# A nanobody against an XRE family regulator

A glutamate on one of the target's helices puts a negative charge at the edge of a largely hydrophobic patch, and the starting nanobody met it with a tyrosine and arginines. The target is an XRE family transcriptional regulator from Mycobacteriaceae. All complexes described here were modelled, so every binding outcome is a prediction and none is a measurement.

Target sequence: MTTTHAPTHAPADFAPIHPGEILLTEFLEPLGITQYRIAKAIGVPARRINEIVHGKRAITADTALRLSRALGLSDMFWVNMQAQYDADIARDHLAARLDAINNMVPINSGD

Starting nanobody: DVQLQASGGGSVQAGGSLRLSCVASQNILRNALSGWYRQVPGSQRERVALIFGEDTIYAGSVEGRFTISRDNAKNSIYLQMNNLKPEDSAVYYCRAIYGGEYWGQGTQVTVSS

Folding the sequences together gives this model.
Amino acid sequence: MTTTHAPTHAPADFAPIHPGEILLTEFLEPLGITQYRIAKAIGVPARRINEIVHGKRAITADTALRLSRALGLSDMFWVNMQAQYDADIARDHLAARLDAINNMVPINSGD
Amino acid sequence: DVQLQASGGGSVQAGGSLRLSCVASQNILRNALSGWYRQVPGSQRERVALIFGEDTIYAGSVEGRFTISRDNAKNSIYLQMNNLKPEDSAVYYCRAIYGGEYWGQGTQVTVSS
Repeated sequence: MTTTHAPTHAPADFAPIHPGEILLTEFLEPLGITQYRIAKAIGVPARRINEIVHGKRAITADTALRLSRALGLSDMFWVNMQAQYDADIARDHLAARLDAINNMVPINSGD
Repeated sequence: DVQLQASGGGSVQAGGSLRLSCVASQNILRNALSGWYRQVPGSQRERVALIFGEDTIYAGSVEGRFTISRDNAKNSIYLQMNNLKPEDSAVYYCRAIYGGEYWGQGTQVTVSS
């Protein structure tokens, strides 16, 4: 990792990257948009954006739609990114318990 | 555990084209935020293009000339680079975020004037 915002935890192989880090490093910083400006543009408190980019707050559907609109993305962009992150966190915590669940659907599931 | 292997770099004259490929060792790219970055020695690595779901995002300097795409059946993403300029010379790295972060080894692109 060569950025100043390198991840600092999960030494095994990887830690899931919070969508807020993606917002900061791939959108706000390259576009020169401050956290204050994006918060004002989408009508949310600046503290909400700050907590999101520091990984302390999830991007809710409400905020996700607003961010997608402001950044010219499809409305599901941030919704899906947050959902994938939540699934990745849950999968890391559930691992073997998920493997123990048997498929109950004989048609179309699991090949 | 997941490995990304980038290829397709080379030398071309200005105005030429190249296509970069990045193959994942596991079928993760369907749901990954993926893309290409490039780095010139002594400079920060810069984002070139991203793909996630139906969205593609490009750096301004490459928009209209480069196209990122994904082929889920081949576990691959691609970067089609047209109308190459000497300023595009760099080592290109693919990246995928799926849970964690994965980087390819890089592939050199050199554009002669």

Numbering runs sequentially along each chain and follows no antibody scheme. The glutamate is the target's Glu26, which formed a salt bridge with the binder's Arg95 and hydrogen bonds with its Tyr37 and, through the backbone, Arg47. The binder's CDR2 lay over the target's Phe27, Phe77 and Met81, while CDR3 ran along the target loop from Phe14 to Ile17. Each candidate was made from the best design so far and compared with it.

## The hydrophobic patch and the neighboring loop

The first candidate put valine in place of the binder's Leu33 and lysine in place of Ile57. The CDR1 leucine had rested on the target's Ile22 and Met81, and the CDR2 isoleucine on Phe27, Leu73 and Phe77. The pair was predicted to diminish binding and was dropped. Val33 no longer reached Ile22, while Lys57 left both phenylalanines and hydrogen-bonded to the backbone of the target's Leu71 and Gly72. These polar contacts probably did not repay the lost hydrophobic packing, though either mutation could have been responsible.

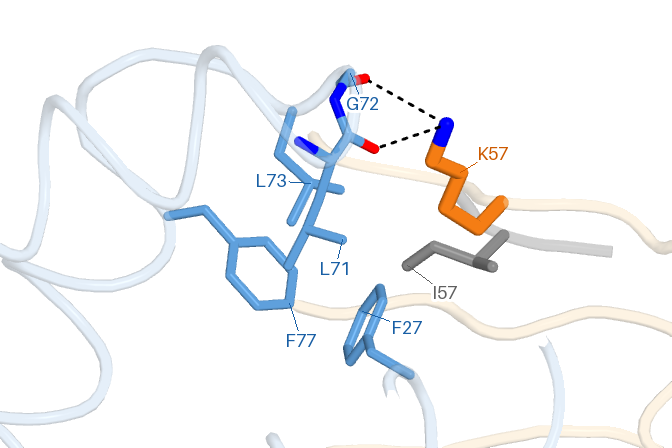
Lysine in place of Ile57 near the target's Phe27, Leu73 and Phe77, with the old side chain in gray, the new one in orange and target residues in blue. Dashes in these pictures mark polar contacts in a single prediction; only those that persist from model to model count as bonds in the text.

In the binder's CDR3, tryptophan in place of Gly99 came with phenylalanine in place of Gly100. Gly99 had made backbone hydrogen bonds to the target's Ile17 and Asp88, whereas Gly100 only grazed Phe14 and Ala15. The modelled interface deteriorated. Both rings lay against the target's Phe14, and the tryptophan also reached Pro16, Asp88, Arg91 and Asp92, but the pose shifted and the hydrogen bonds disappeared. The adjacent bulky rings may have pulled CDR3 out of register.

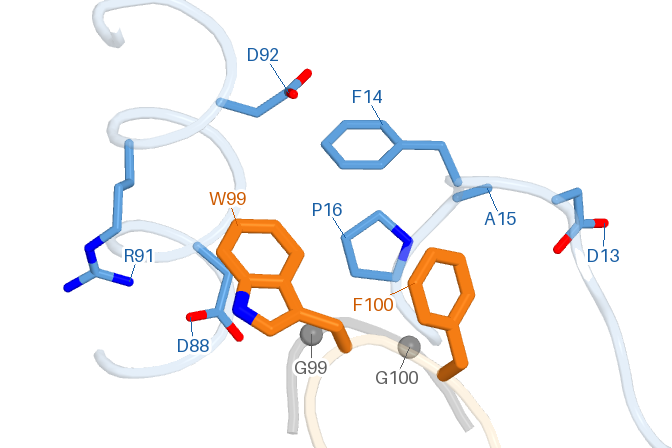
Tryptophan and phenylalanine in place of Gly99 and Gly100, beside the target's Phe14, Pro16, Asp88 and Asp92.

The next candidate carried lysine in place of Asn31, a CDR1 residue that had just brushed the target's Gln84. Predicted binding was essentially unchanged, and asparagine stayed. Lys31 leaned on Gln84 and hydrogen-bonded to it through the backbone, a bond that needs no particular side chain.

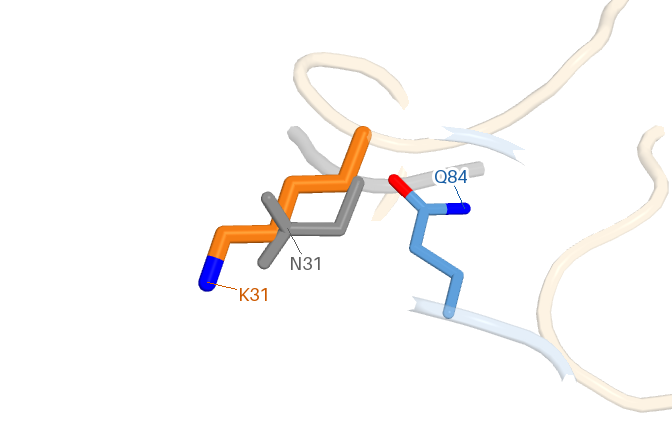
Lysine in place of Asn31, next to the target's Gln84.

Tyrosine in place of the binder's Gly53 was combined with serine in place of Glu101. The CDR2 glycine had no lasting contact, and the CDR3 glutamate only skimmed the target's Ile17. This candidate was predicted to boost binding and became the best design so far. Tyr53 settled against the target's Asn80, Ser101 remained peripheral, and in the shifted pose the binder's Glu54 hydrogen-bonded to the target's Ser74. The added CDR2 contacts are a plausible cause, but neither mutation was tested alone.

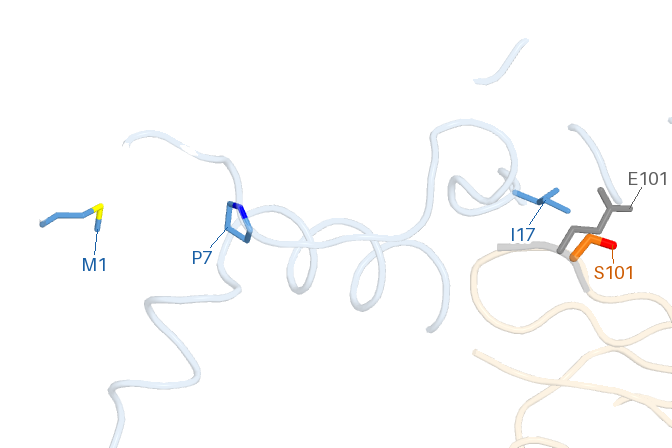
Serine in place of Glu101, shown with the target's Met1, Pro7 and Ile17.

## CDR2 and the surroundings of Glu26

The binder's Leu50 lay against the target's Glu26. With isoleucine in place of Leu50, the modelled interface deteriorated, so leucine was retained. Ile50 touched the target's Phe27 instead, and the binder's Leu33 lost its contact with Ile22. The isomers are similarly hydrophobic, which suggests that shape mattered: isoleucine branches closer to the backbone.

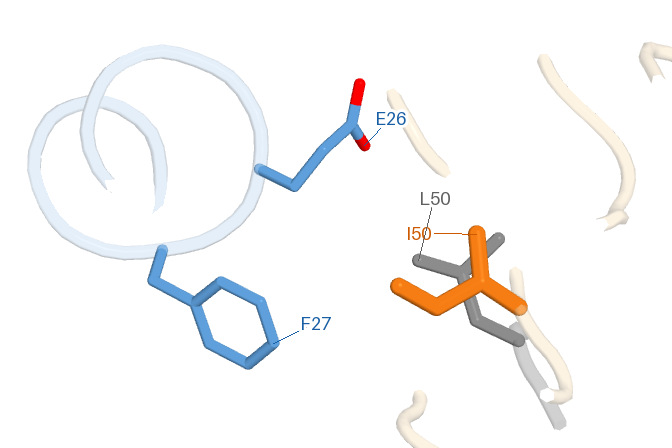
Isoleucine in place of Leu50, beside the target's Glu26 and Phe27.

Another candidate had glutamate in place of the binder's Asp55 and leucine in place of Tyr98. Asp55 had hydrogen-bonded to the side chain and backbone of the target's Ser74 while resting on Leu73, Ser74 and Phe77. Tyr98 had been in only faint contact with Gln84 and Asp88. Together the mutations were predicted to diminish binding. Glu55 kept the hydrogen bonds and Leu98 touched Gln84, but the binder's Glu54 came away from Ser74 and its Leu50 from Glu26. The longer acid may have displaced CDR2, although the leucine could also have contributed.

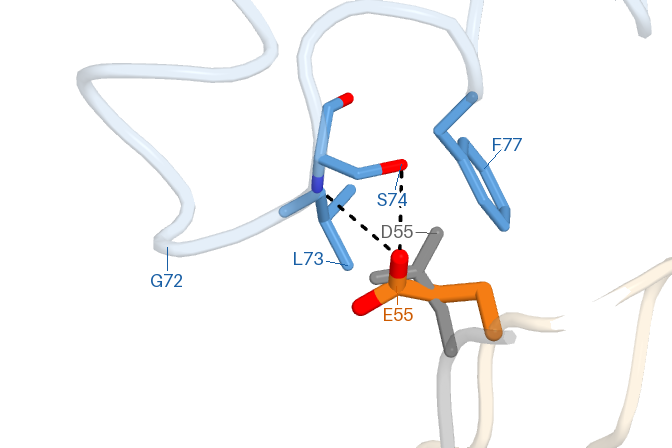
Glutamate in place of Asp55, near the target's Leu73, Ser74 and Phe77.

Methionine was then tried in place of the binder's Phe52, whose ring covered the target's Phe77, Asn80 and Met81. The modelled interface deteriorated. Met52 held on to Phe77 and Met81 but not Asn80, and the binder's Leu50 slipped off Glu26. A slender, flexible chain probably covered this stretch of helix less well than a flat ring.

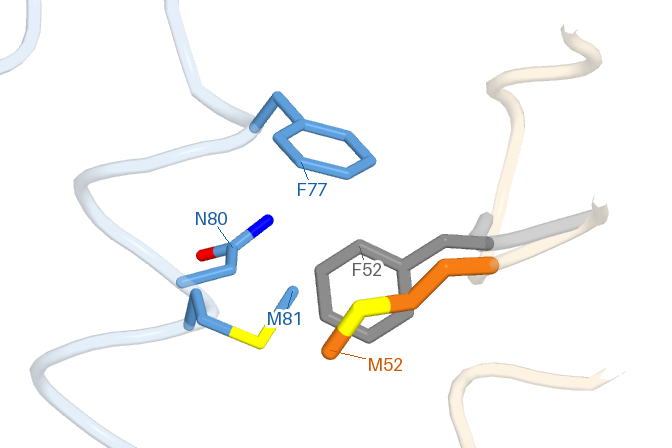
Methionine in place of Phe52, against the target's Phe77, Asn80 and Met81.

Aspartate in place of Leu50 and alanine in place of Arg95 altered both the binder's packing against the target's Glu26 and its salt bridge to that residue. Predicted binding diminished sharply. Neither new side chain kept a stable contact, and the pose moved. Removing a positive partner while adding an acid nearby likely left Glu26 in unfavorable surroundings, though the cost cannot be divided between the mutations.

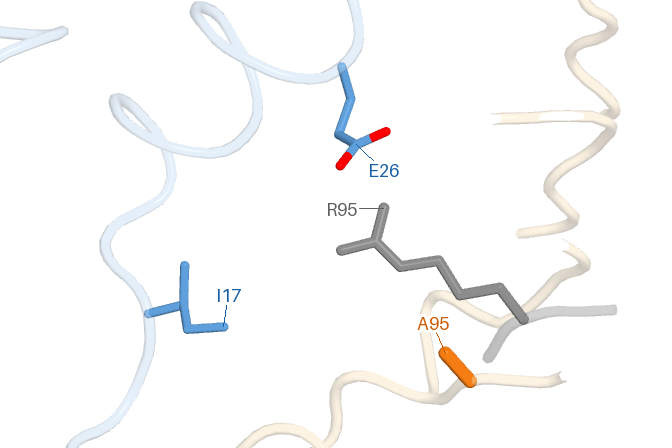
Alanine in place of Arg95, shown with the target's Ile17 and Glu26.

## The helix bearing Met81

Tyrosine in place of the binder's Phe52 added a hydroxyl to the ring that lay on the target's Phe77, Asn80 and Met81. The modelled interface improved, and the mutation was carried forward. Tyr52 preserved that packing and gained hydrogen bonds to the target's Gln84 and the backbone of Met81. It seemed to suit a surface where hydrophobic side chains sit beside polar groups.

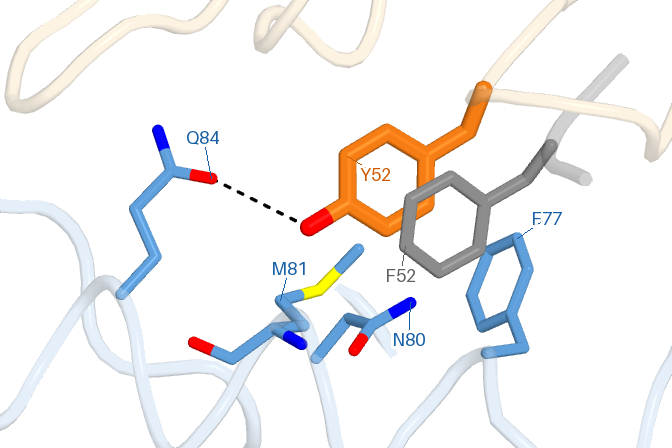
Tyrosine in place of Phe52, with the target's Phe77, Asn80, Met81 and Gln84.

The following candidate placed tyrosine in place of the binder's Leu33 and phenylalanine in place of Tyr52. Leu33 had touched the target's Ile22 and Met81, and Tyr52 had supplied the packing and hydrogen bonds just described. The combination was predicted to diminish binding and was set aside. Tyr33 reached further, to Phe77 and Glu26, and hydrogen-bonded to the latter. However, the bonds from position 52 vanished, and the binder's Leu50 and Asp55 lost contact with Glu26 and Leu73, respectively. Undoing the previous gain probably accounted for some of the loss, leaving the effect of Tyr33 itself uncertain.

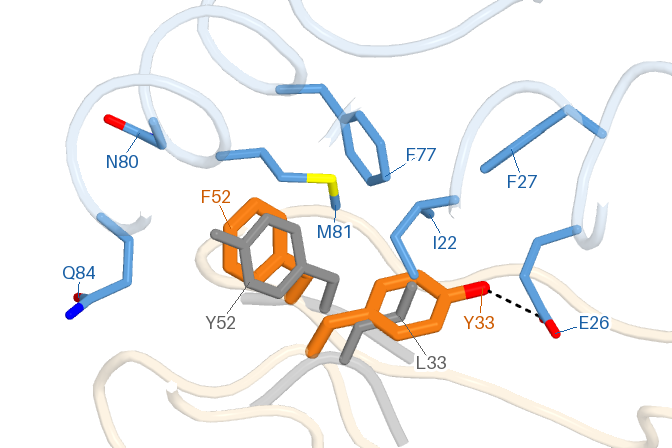
Tyrosine in place of Leu33 and phenylalanine in place of Tyr52, among the target's Ile22, Glu26, Phe77, Met81 and Gln84.

## CDR3 between Phe14 and Glu26

Valine in place of Ile97 shortened a binder side chain that rested on the target's Ile17 and Ile22. The modelled interface held steady, and isoleucine was kept. Val97 touched only Ile17, so reaching Ile22 from here apparently added little.

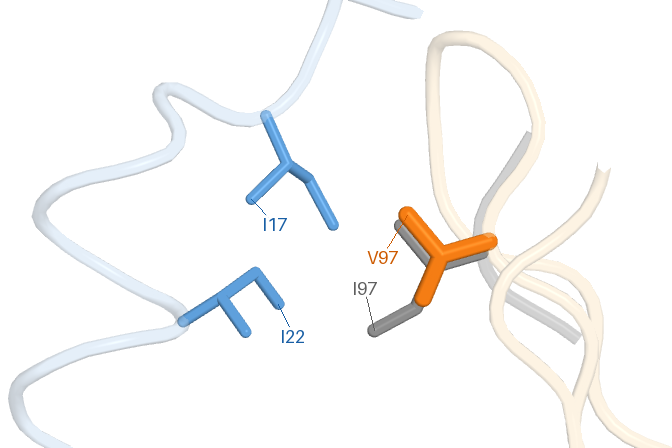
Valine in place of Ile97, near the target's Ile17 and Ile22.

Next came arginine in place of the binder's Gly99, which at this stage made a backbone-to-backbone hydrogen bond with the target's Ile17. The mutation was predicted to boost binding and joined the best design so far. Arg99 retained that bond, lay along the target's Phe14 and Pro16, hydrogen-bonded to the Phe14 backbone and formed a salt bridge with Asp92, although the binder's Ile97 lost touch with Ile17. Unlike the earlier tryptophan and phenylalanine pair, arginine added contacts while preserving the backbone pairing, and its charge likely suited the nearby acids.

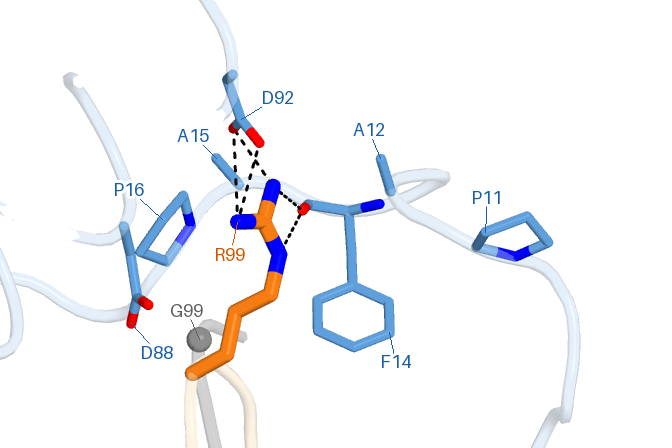
Arginine in place of Gly99, with the target's Phe14, Pro16, Asp88 and Asp92.

The ring of the binder's Tyr102 leaned on the target's Phe14. Putting aspartate in place of Tyr102 made the modelled interface deteriorate. Asp102 found no lasting partner, and in the altered pose the binder's Arg99 lost its backbone bond to Ile17. The aromatic contact may have helped hold CDR3 against the target loop.

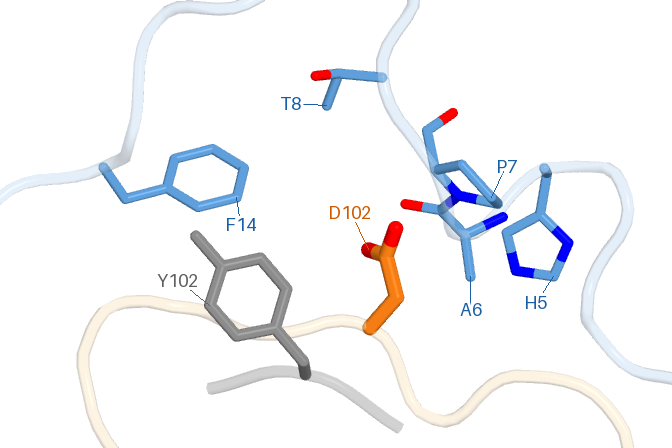
Aspartate in place of Tyr102, shown with the target's Phe14 and residues His5 to Thr8.

Glutamate in place of the binder's Arg95 reversed the charge of the residue that formed the salt bridge with the target's Glu26. This was predicted to diminish binding. Glu95 sat close to Glu26, so the likely cause was an attraction replaced by repulsion.

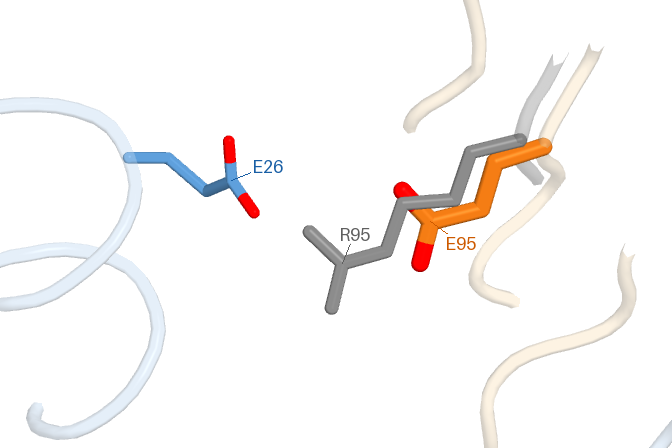
Glutamate in place of Arg95, facing the target's Glu26.

## Contacts across CDR2 and CDR3

One candidate paired arginine in place of the binder's Tyr52 with proline in place of Tyr102. Tyr52 had covered the target's Phe77, Asn80 and Met81 and bonded to the Met81 backbone, while Tyr102 had rested on Phe14. The modelled interface deteriorated, and both tyrosines stayed. Arg52 kept only the packing on Phe77 and Met81, and Pro102 made no stable contact. The binder's Tyr53 also left Asn80, and its Arg99 lost the backbone bond to Ile17. Each loss of a ring resembled an earlier unfavorable change, so both may have contributed.

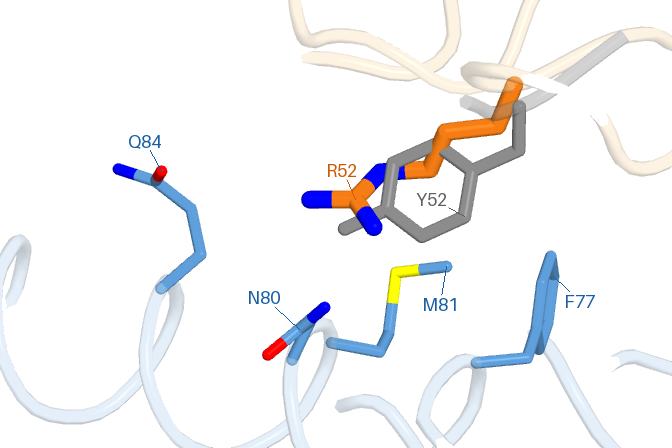
Arginine in place of Tyr52, near the target's Phe77, Asn80, Met81 and Gln84.

Valine in place of the binder's Ile57 was tested with aspartate in place of Tyr98. Ile57 had touched the target's Phe27 and Leu73, and Tyr98 had no steady partner. The pair was predicted to boost binding, and both mutations were carried forward. The pose shifted, Val57 touched only Phe27, and Asp98 made no lasting contact. These contacts do not explain the gain, and neither mutation can be credited alone.

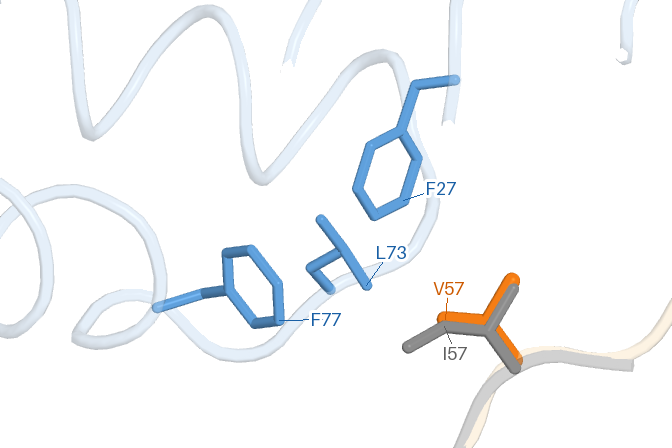
Valine in place of Ile57, beside the target's Phe27, Leu73 and Phe77.

Tyrosine in place of the binder's Ile97 was accompanied by valine in place of Gly100. The isoleucine had rested on the target's Ile17, and the glycine had only grazed Phe14 and Ile17. Predicted binding stayed about level, and neither mutation was adopted. Tyr97 spread over Ile17, Ile22 and Glu26, hydrogen-bonding to the glutamate, while Val100 met Phe14. The extra contacts brought no evident benefit, for reasons the model left unclear.

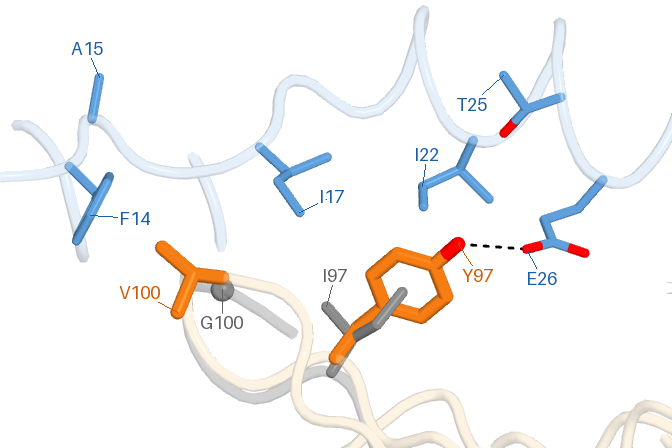
Tyrosine in place of Ile97 and valine in place of Gly100, with the target's Phe14, Ile17, Ile22 and Glu26.

## What the target asks of a binder

The best design overall differed from the starting nanobody by Tyr52, Tyr53, Val57, Asp98, Arg99 and Ser101. It was predicted to bind far better, and its interface was modelled with confidence.

Final nanobody: DVQLQASGGGSVQAGGSLRLSCVASQNILRNALSGWYRQVPGSQRERVALIYYEDTVYAGSVEGRFTISRDNAKNSIYLQMNNLKPEDSAVYYCRAIDRGSYWGQGTQVTVSS

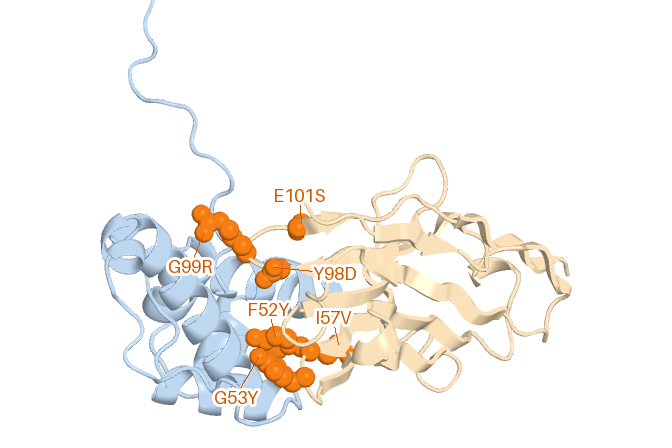
The final complex, with the target in pale blue, the binder in pale orange and the side chains that differ from the start as orange spheres.

Around the target's Glu26, the predictions favored a positive charge at binder position 95 and leucine at 50, alongside the unvaried Tyr37 and Arg47. On the target's Phe77, Asn80 and Met81, they favored an aromatic ring at 52, preferably tyrosine for its hydrogen bonds. Along the target's Phe14 loop, they favored arginine at 99, reaching Asp92 with its backbone still paired to Ile17, and an aromatic ring at 102.

Evidence from paired mutations was less direct, but pointed to leucine at binder position 33, tyrosine at 53, aspartate at 55 beside the target's Ser74, and a small hydrophobic side chain at 57 against Phe27. Positions 31 and 97 tolerated the changes tried. The predictions argued against acids near Glu26, against giving up the rings at 52 and 102, and against added bulk that costs CDR3 its backbone pairing with the target.